Side-chain replacements in a nanobody directed at a Bhargavaea protein

The target is a regulator of ribonuclease activity B domain-containing protein from Bhargavaea, possibly a single domain of it. Its site combines helices, strands and loops, with both acidic and hydrophobic side chains. The binder is a nanobody of 118 residues.

Target sequence: MFPNDDDGLVLQMLKDEGIDFSIPQPLDFAISCPDKRSAKKILKALKREGFTAEIEEDEGEWSCYAFVVTHLDYDTIVEIQERLHQLATPFDGQSDGWGVMVVPED

Starting nanobody: QVQLVQSGGGLVQAGGSLRLSCAASVRRFLIHTMGWYRQAPGKQRELVADITYNGNTNYADSGKGRFTISRDNAKNTVYLQMNRLKPEDTAVYYCHATFFSPRLASAWGQGTQVTVSS

Computed backbone of the complex, before any changes:
Amino acid sequence: MFPNDDDGLVLQMLKDEGIDFSIPQPLDFAISCPDKRSAKKILKALKREGFTAEIEEDEGEWSCYAFVVTHLDYDTIVEIQERLHQLATPFDGQSDGWGVMVVPED
Amino acid sequence: QVQLVQSGGGLVQAGGSLRLSCAASVRRFLIHTMGWYRQAPGKQRELVADITYNGNTNYADSGKGRFTISRDNAKNTVYLQMNRLKPEDTAVYYCHATFFSPRLASAWGQGTQVTVSS
């Protein structure tokens, strides 16, 4: 039973669809960025903190993504989002959700 | 951002068949639901069929028994096999994908015209 918030709803949907919670999953955490300059500064801050990260532009919208392999655990996911938000806010970014990545087995 | 690349469609005579394909060309997040909607001129966009990550399908009555949706999770690709096509199936068909995260906006394909002549 997951908390009744956005993160809890995502976890419940993943469980209902049969995703394996007993093993680490490749998670991608999004940070919305107001522009490229902000995204680059956030990327640098994330990498300095030890995150694997990249920036992405789509139709003028800039994002930074942090990649984390970890278990689908509510407290862990909330803590990661809080840390990413702390790293992003000095550069006008904000934590903007997460999801399980598709990782090819080959 | 996820981009949905549609293929298939075109002109076919009544009674014929078409197969629509839609692939996520940039795949970052696991996709919860993939499917198709269609829109005929002057009408609202309506669900045709969708399929969840776990393979559960949902069909609108208009295509039930004639249309088959399937999904390849390794390729993040969804297929719609349309058989025994009728002139009433003429529409622009749009691929649609939703994610497990409600904060991620759903994605739409650009649309493909399907025209069924009598």

Numbering runs sequentially along each chain and follows no antibody scheme. All structures and binding effects are predictions from modelled interfaces, not measurements. Each round makes replacements in the binder and compares the result with the reference, the best design up to that point.

Round 1 makes Ser101Thr in CDR3, and the modelled interaction is essentially unchanged. Both small hydroxyl side chains only graze target Val10 and Trp98, so the added methyl seems to find little use. Binder Leu30 loses contact with target Ile19, and serine stays.

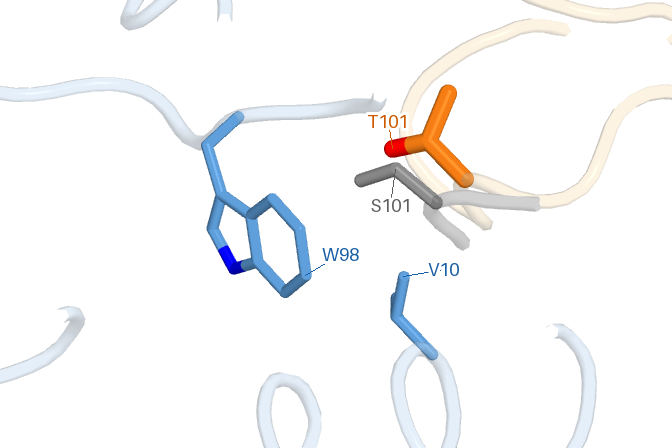
Ser101Thr near target Val10 and Trp98, with the old side chain gray, the new one orange and target residues blue. Throughout, dashed lines are the polar contacts of just the one model drawn; a bond that most other predictions lack is treated as absent in the text.

With Phe29Met/Asn54Phe in round 2, the modelled interaction gets weaker. In the reference, CDR1 Phe29 rests against target Asp28, Tyr65, Trp98 and Gly99, while CDR2 Asn54 hydrogen-bonds through its backbone to target Glu17. The variant cannot be placed reliably, leaving the cause open, and is dropped.

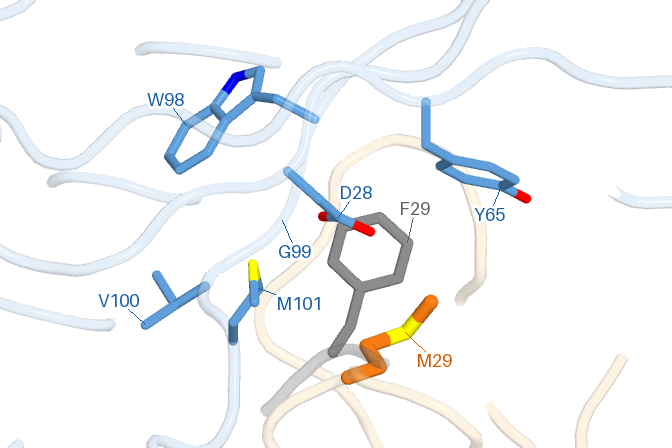
Phe29Met with target Asp28, Tyr65, Trp98 and Gly99.

Round 3 introduces Arg103His in CDR3, which strengthens the modelled interaction. Arginine lies against target Asp96, and histidine touches both Asp96 and Gly97. The compact ring may sit more closely against this strand. This design becomes the reference.

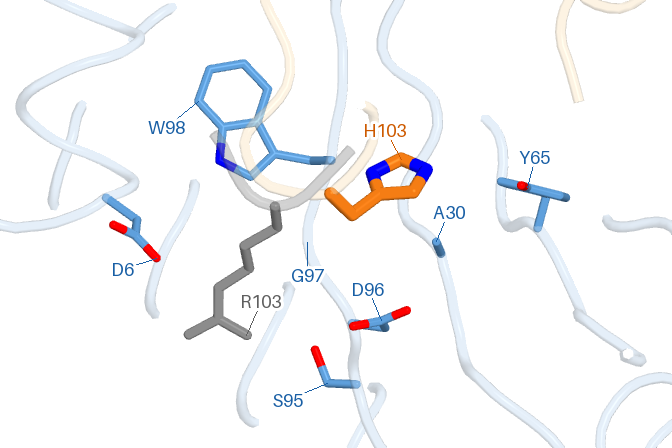
Arg103His beside target Asp96, Gly97 and Trp98.

Arg28Val/Ser101Lys, in round 4, makes the modelled interaction much weaker and is discarded. In CDR1, valine keeps the backbone hydrogen bond to target Val102 and adds packing there. Lysine, however, loses the bond from Ser101 to the backbone of target Trp98. That loss may matter, as may removing arginine near an acidic surface.

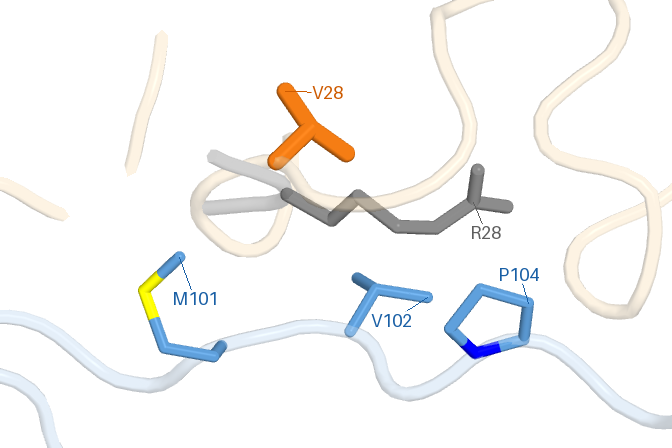
Arg28Val next to target Met101, Val102 and Pro104.

Round 5 tests Arg28Trp/Leu30Met in CDR1, and the modelled interaction weakens sharply. In the reference, which stands, binder Arg28 and Leu30 pair their backbones with target Val102 and Val100 respectively, and the leucine contacts both valines. The new side chains may disturb this pairing, but there is no dependable pose to show it.

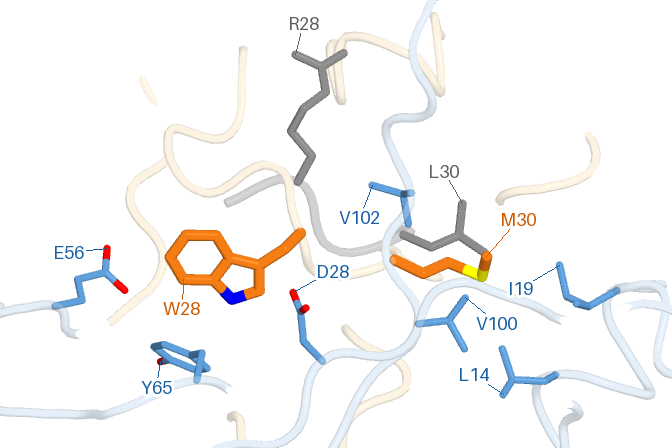
Arg28Trp/Leu30Met with target Asp28, Tyr65, Val100 and Val102.

In round 6, His32Arg/Tyr53Leu leaves the modelled interaction far weaker. CDR2 Leu53 preserves the tyrosine's contacts with target Glu17 and Ile19. CDR1 His32 lies against target Met13 and Glu17 and hydrogen-bonds to the glutamate, whereas arginine merely brushes Met13. This suggests that fit matters more here than positive charge, although the replacements are not tested apart. Neither is kept.

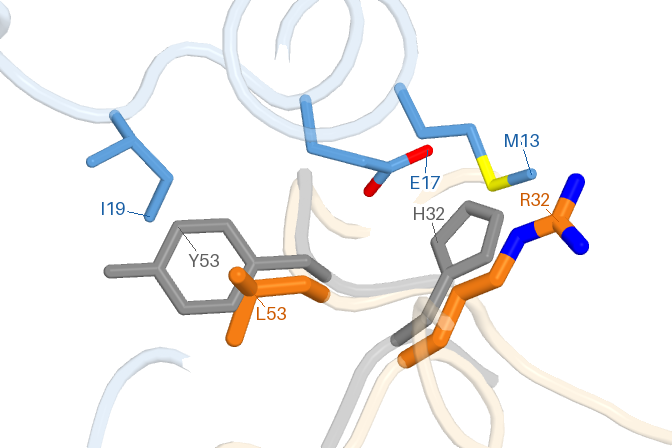
His32Arg/Tyr53Leu around target Met13, Glu17 and Ile19.

Leu30Val alone, in round 7, weakens the modelled interaction. Valine retains the backbone bond to target Val100 and still touches Val100 and Val102, but binder Tyr53 no longer packs against target Glu17. The shorter, beta-branched side chain may support the neighbouring loop less well, so leucine remains.

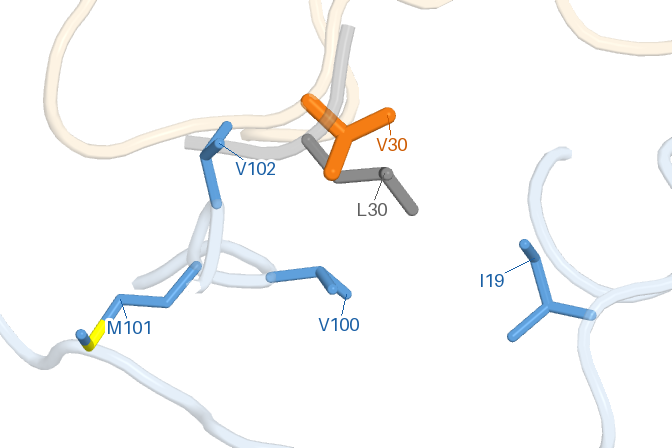
Leu30Val among target Ile19, Val100 and Val102.

Round 8 combines Asn54Thr/Ser101Lys, and the modelled interaction becomes much weaker. The original residues hydrogen-bond to target Glu17 and the Trp98 backbone respectively, and the variant has no trustworthy pose. Lys101 is shared with round 4 and may be too long for its place, but it is never tested alone. The pair is set aside.

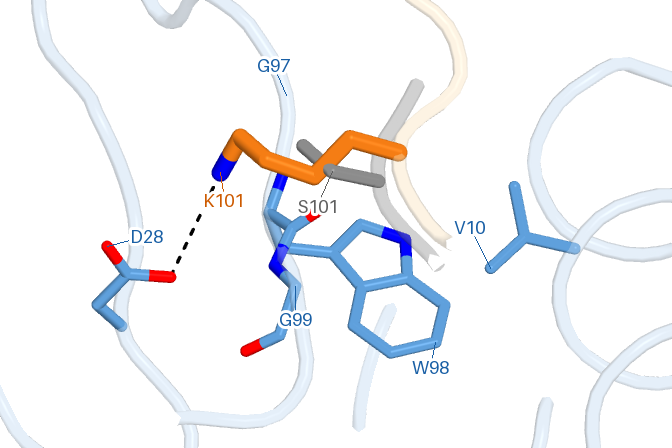
Ser101Lys near target Val10, Gly97 and Trp98.

For Thr52Gln/Tyr53Lys in round 9, the modelled interaction is far weaker. In this reference Thr52 only skims target Glu17, while Tyr53 bonds to it through the backbone and covers target Ile19. Lysine may be a poor partner for that isoleucine, though the variant's placement is too uncertain to tell. CDR2 stays as it was.

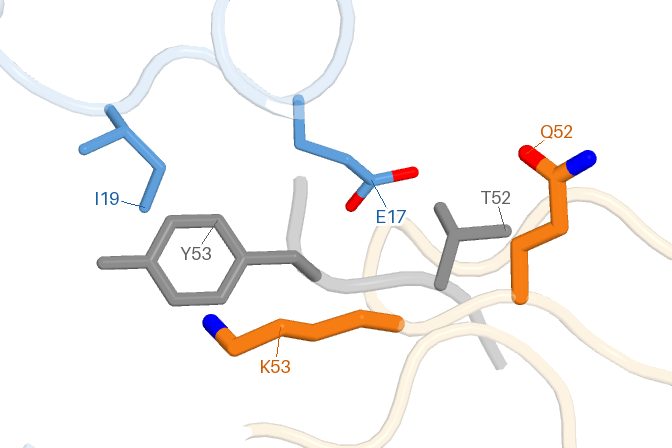
Thr52Gln/Tyr53Lys beside target Glu17 and Ile19.

Round 10 brings Val26Ala/Pro102Ser, and the modelled interaction gets much stronger. CDR1 position 26 has no steady target contact before or after. In CDR3, Pro102 touches target Val10, whereas serine lies against target Asp6 and hydrogen-bonds to the Trp98 backbone, including a main-chain pairing. Serine offers an amide hydrogen and a hydroxyl that proline lacks, making it the likelier contributor, though it is not isolated.

Elsewhere, binder Arg27 and Arg28 gain packing against target Val102 and Asp28 respectively, and His103 bonds to target Tyr65. Binder Leu30 loses contact with Val102, and His32 loses its bond to Glu17. Both replacements enter the reference.

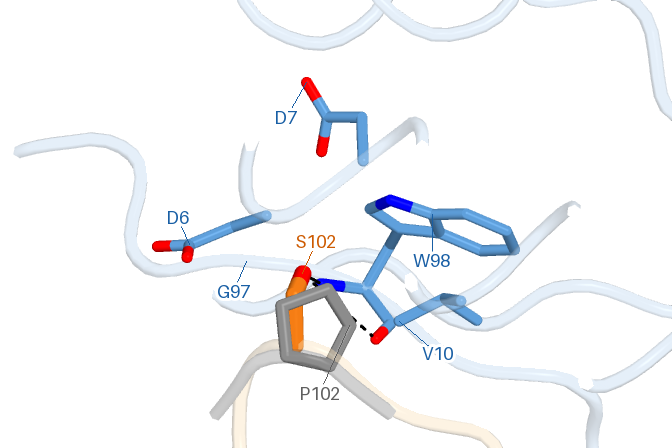
Pro102Ser with target Asp6, Val10 and Trp98.

Phe100Val/Ser102Gly in round 11 greatly weakens the modelled interaction. CDR3 Phe100 spans target Met13, Leu14 and Glu17 and pairs its backbone with target Val100. Valine offers less hydrophobic surface, and glycine removes the serine hydroxyl and probably loosens the loop. With no reliable pose these remain inferences, and the reference holds.

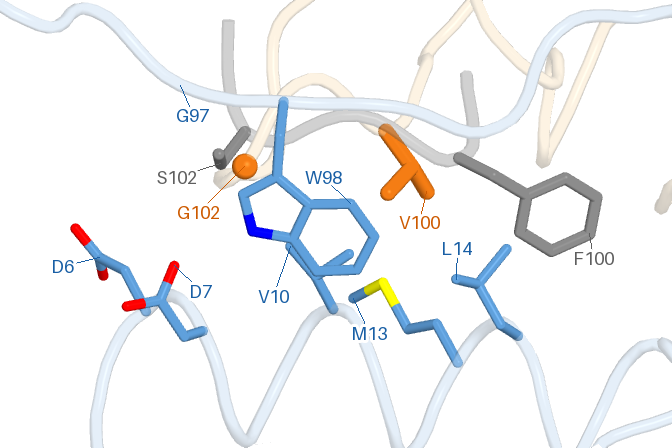
Phe100Val/Ser102Gly near target Asp6, Met13, Leu14 and Trp98.

Round 12 reverses a CDR1 charge with Arg27Glu, and the modelled interaction stays about the same. Both residues rest against target Val102, suggesting that this contact depends little on charge. The replacement is not adopted.

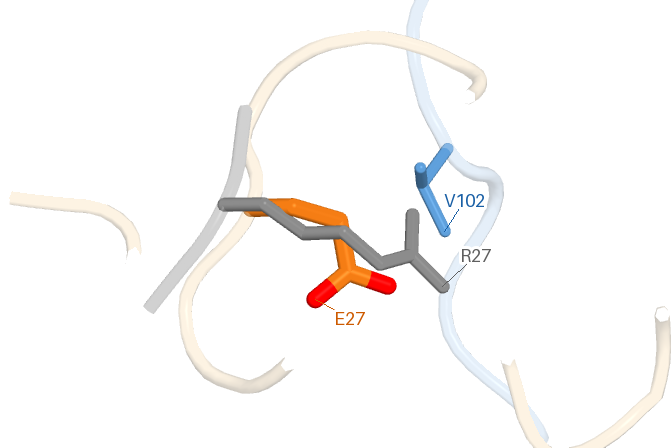
Arg27Glu against target Val102.

In round 13, Phe29Ala/Ser102Gln gives a weaker modelled interaction. Glutamine keeps the backbone pairing with target Trp98 and hydrogen-bonds to target Asp7 and the Asp6 backbone, while binder His103 gains contacts with target Asp28 and Trp98. Alanine, however, gives up the ring's packing against target Asp28, Trp98 and Gly99. Binder Arg28 also loses its salt bridge to Asp28, and Arg27 leaves target Val102. The CDR1 losses may outweigh the CDR3 gains, and the pair is rejected.

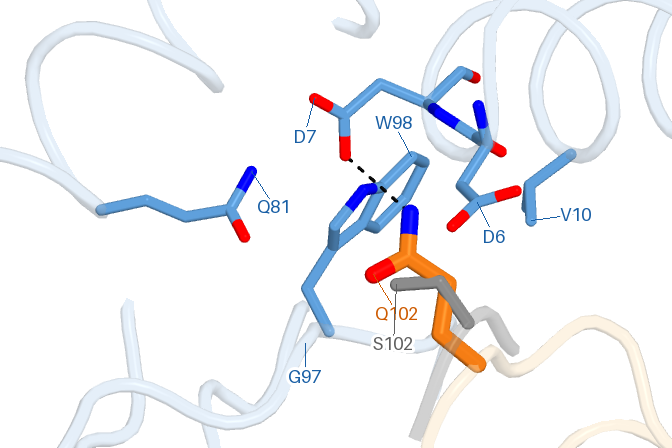
Ser102Gln with target Asp6, Asp7, Val10 and Trp98.

Round 14 applies Tyr53Lys/Phe100His, and the modelled interaction is much weaker. Both put more polar groups where aromatic rings meet hydrophobic target residues, Ile19 for the tyrosine and Met13 and Leu14 for the phenylalanine. Poorer burial is plausible, but the variant's pose is unresolved. Both original residues stay.

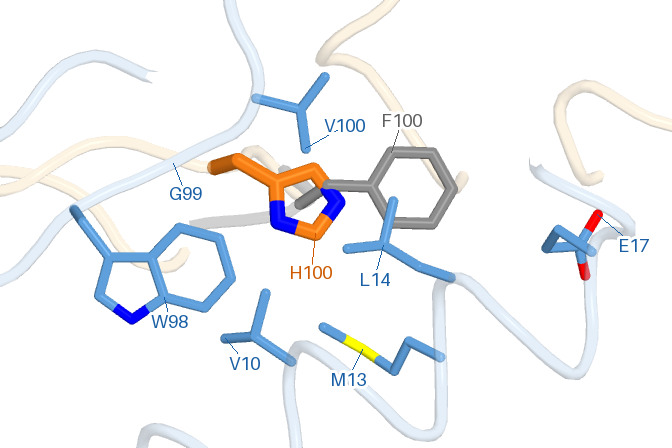
Phe100His, laid onto the reference pose, near target Met13, Leu14 and Glu17.

With Arg27Leu/Thr52Ser in round 15, the modelled interaction gets stronger. Leucine keeps the contact with target Val102, a natural hydrophobic partner, and serine keeps threonine's hydrogen bond to target Glu17. Binder His32 regains its bond to Glu17, while Arg28 and Phe29 lose packing against target Asp28. The gain cannot be assigned to either replacement, and both pass into the reference.

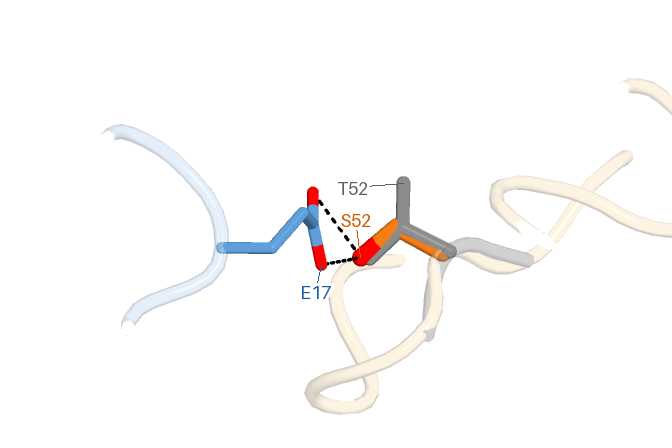
Thr52Ser beside target Glu17.

Arg28Tyr/Phe100Arg, in round 16, weakens the modelled interaction severely. Binder Arg28 at this stage forms salt bridges with target Asp28, Glu54 and Glu56, which neutral tyrosine cannot make. Arginine at 100 would bring charge to target Met13 and Leu14. Either could be costly, but the variant has no dependable placement and is discarded.

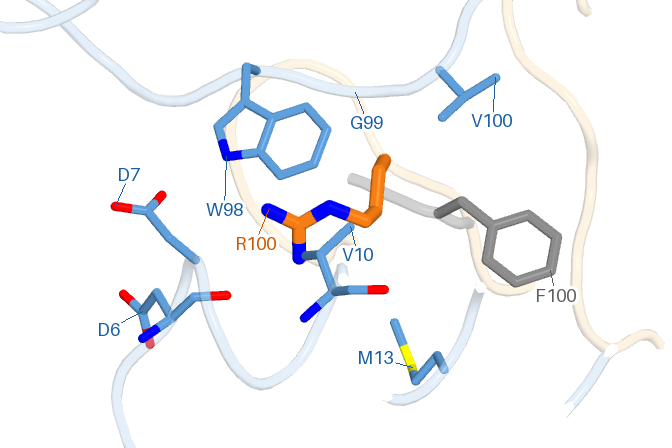
Phe100Arg, laid onto the reference pose, near target Val10, Met13 and Trp98.

Round 17 makes Phe29Arg, with no appreciable change in the modelled interaction. Packing against target Gly99 gives way to a salt bridge with target Asp28. Meanwhile binder Arg28 loses its bridges to Asp28 and Glu56 and trades target Tyr65 for Phe67. The neighbouring arginines may compete for the same acidic patch. Phenylalanine is retained.

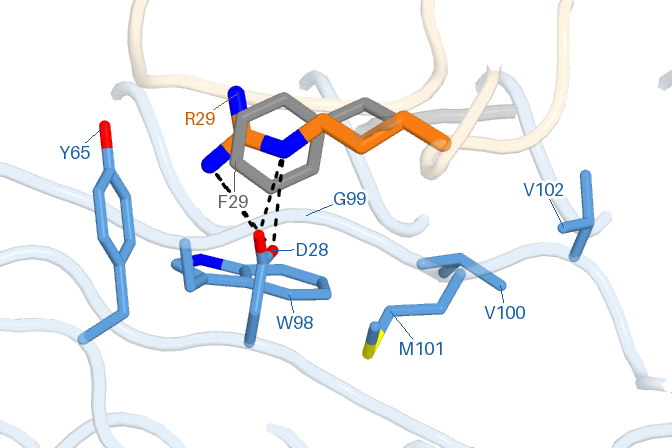
Phe29Arg with target Asp28, Tyr65 and Gly99.

His103Arg in round 18 leaves the modelled interaction about level. Both residues lie against target Ala30, Asp96 and Gly97 and hydrogen-bond to Tyr65. Arginine forms a salt bridge with Asp96 and reaches target Ser63, but lacks histidine's bonds to the Asp96 and Trp98 backbones. Histidine stays, though its advantage in round 3 appears to depend on the surrounding sequence.

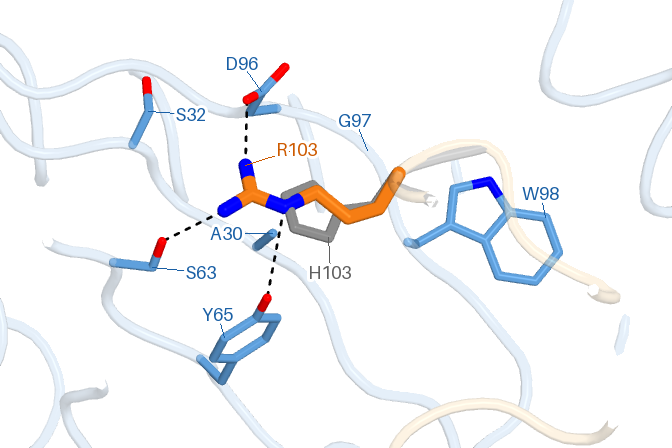
His103Arg among target Ala30, Ser63, Tyr65 and Asp96.

In round 19, Arg28His/Ser102Arg makes the modelled interaction far weaker. His28 keeps only the backbone bond to target Val102, without the salt bridges. Arg102 gains a salt bridge to target Asp6 but loses the bonds to target Trp98. The pose shifts, and binder His103 no longer bonds to target Asp96. The new charge pair apparently cannot offset these losses, and the variant is dropped.

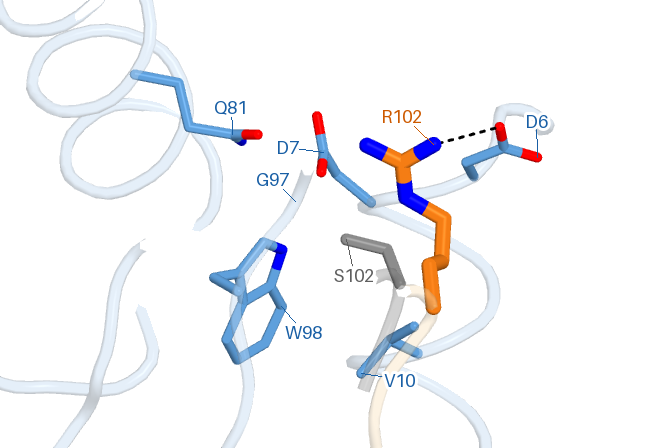
Ser102Arg near target Asp6, Asp7 and Trp98.

The best design is the reference from round 15, carrying Val26Ala/Arg27Leu/Thr52Ser/Pro102Ser/Arg103His. Its modelled interaction is much stronger than that of the starting nanobody, and its interface is predicted with confidence.

Final nanobody: QVQLVQSGGGLVQAGGSLRLSCAASALRFLIHTMGWYRQAPGKQRELVADISYNGNTNYADSGKGRFTISRDNAKNTVYLQMNRLKPEDTAVYYCHATFFSSHLASAWGQGTQVTVSS

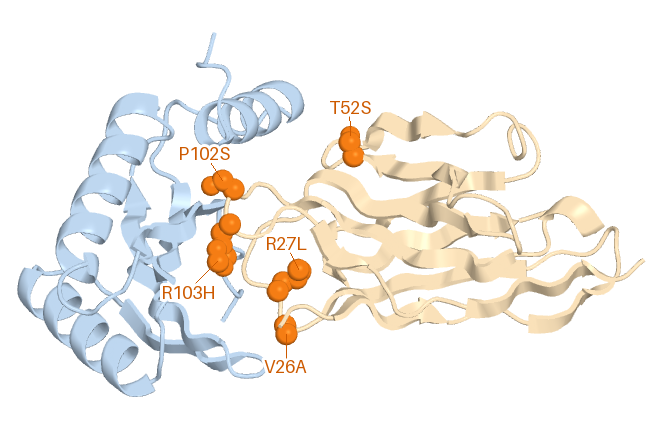
The whole final complex, with the target pale blue, the binder pale orange and the side chains that differ from the start as orange spheres.

The predictions favor a binder that pairs its backbone with the target's, through position 28 to target Val102, positions 30 and 100 to target Val100, and positions 102 and 103 to target Trp98. In CDR3 they favor phenylalanine at 100 over the hydrophobic helix face, small hydroxyl residues at 101 and 102, and histidine at 103, where arginine does about as well in the final background.

In CDR1 the predictions favor arginine at 28, facing target Asp28, Glu54 and Glu56, and leucine over valine at 30. Binder His32, Ser52, Tyr53 and Asn54 gather around target Glu17, with the tyrosine also covering Ile19. Positions 27 and 29 are more tolerant, accepting glutamate and arginine respectively.

The changes to avoid are removing Arg28, shrinking Phe100 or making it polar, and placing long basic side chains at 32, 53, 101 or 102, although this evidence comes from paired replacements. Acidic as the site is, the predictions favor close fit and backbone hydrogen bonding over added positive charge.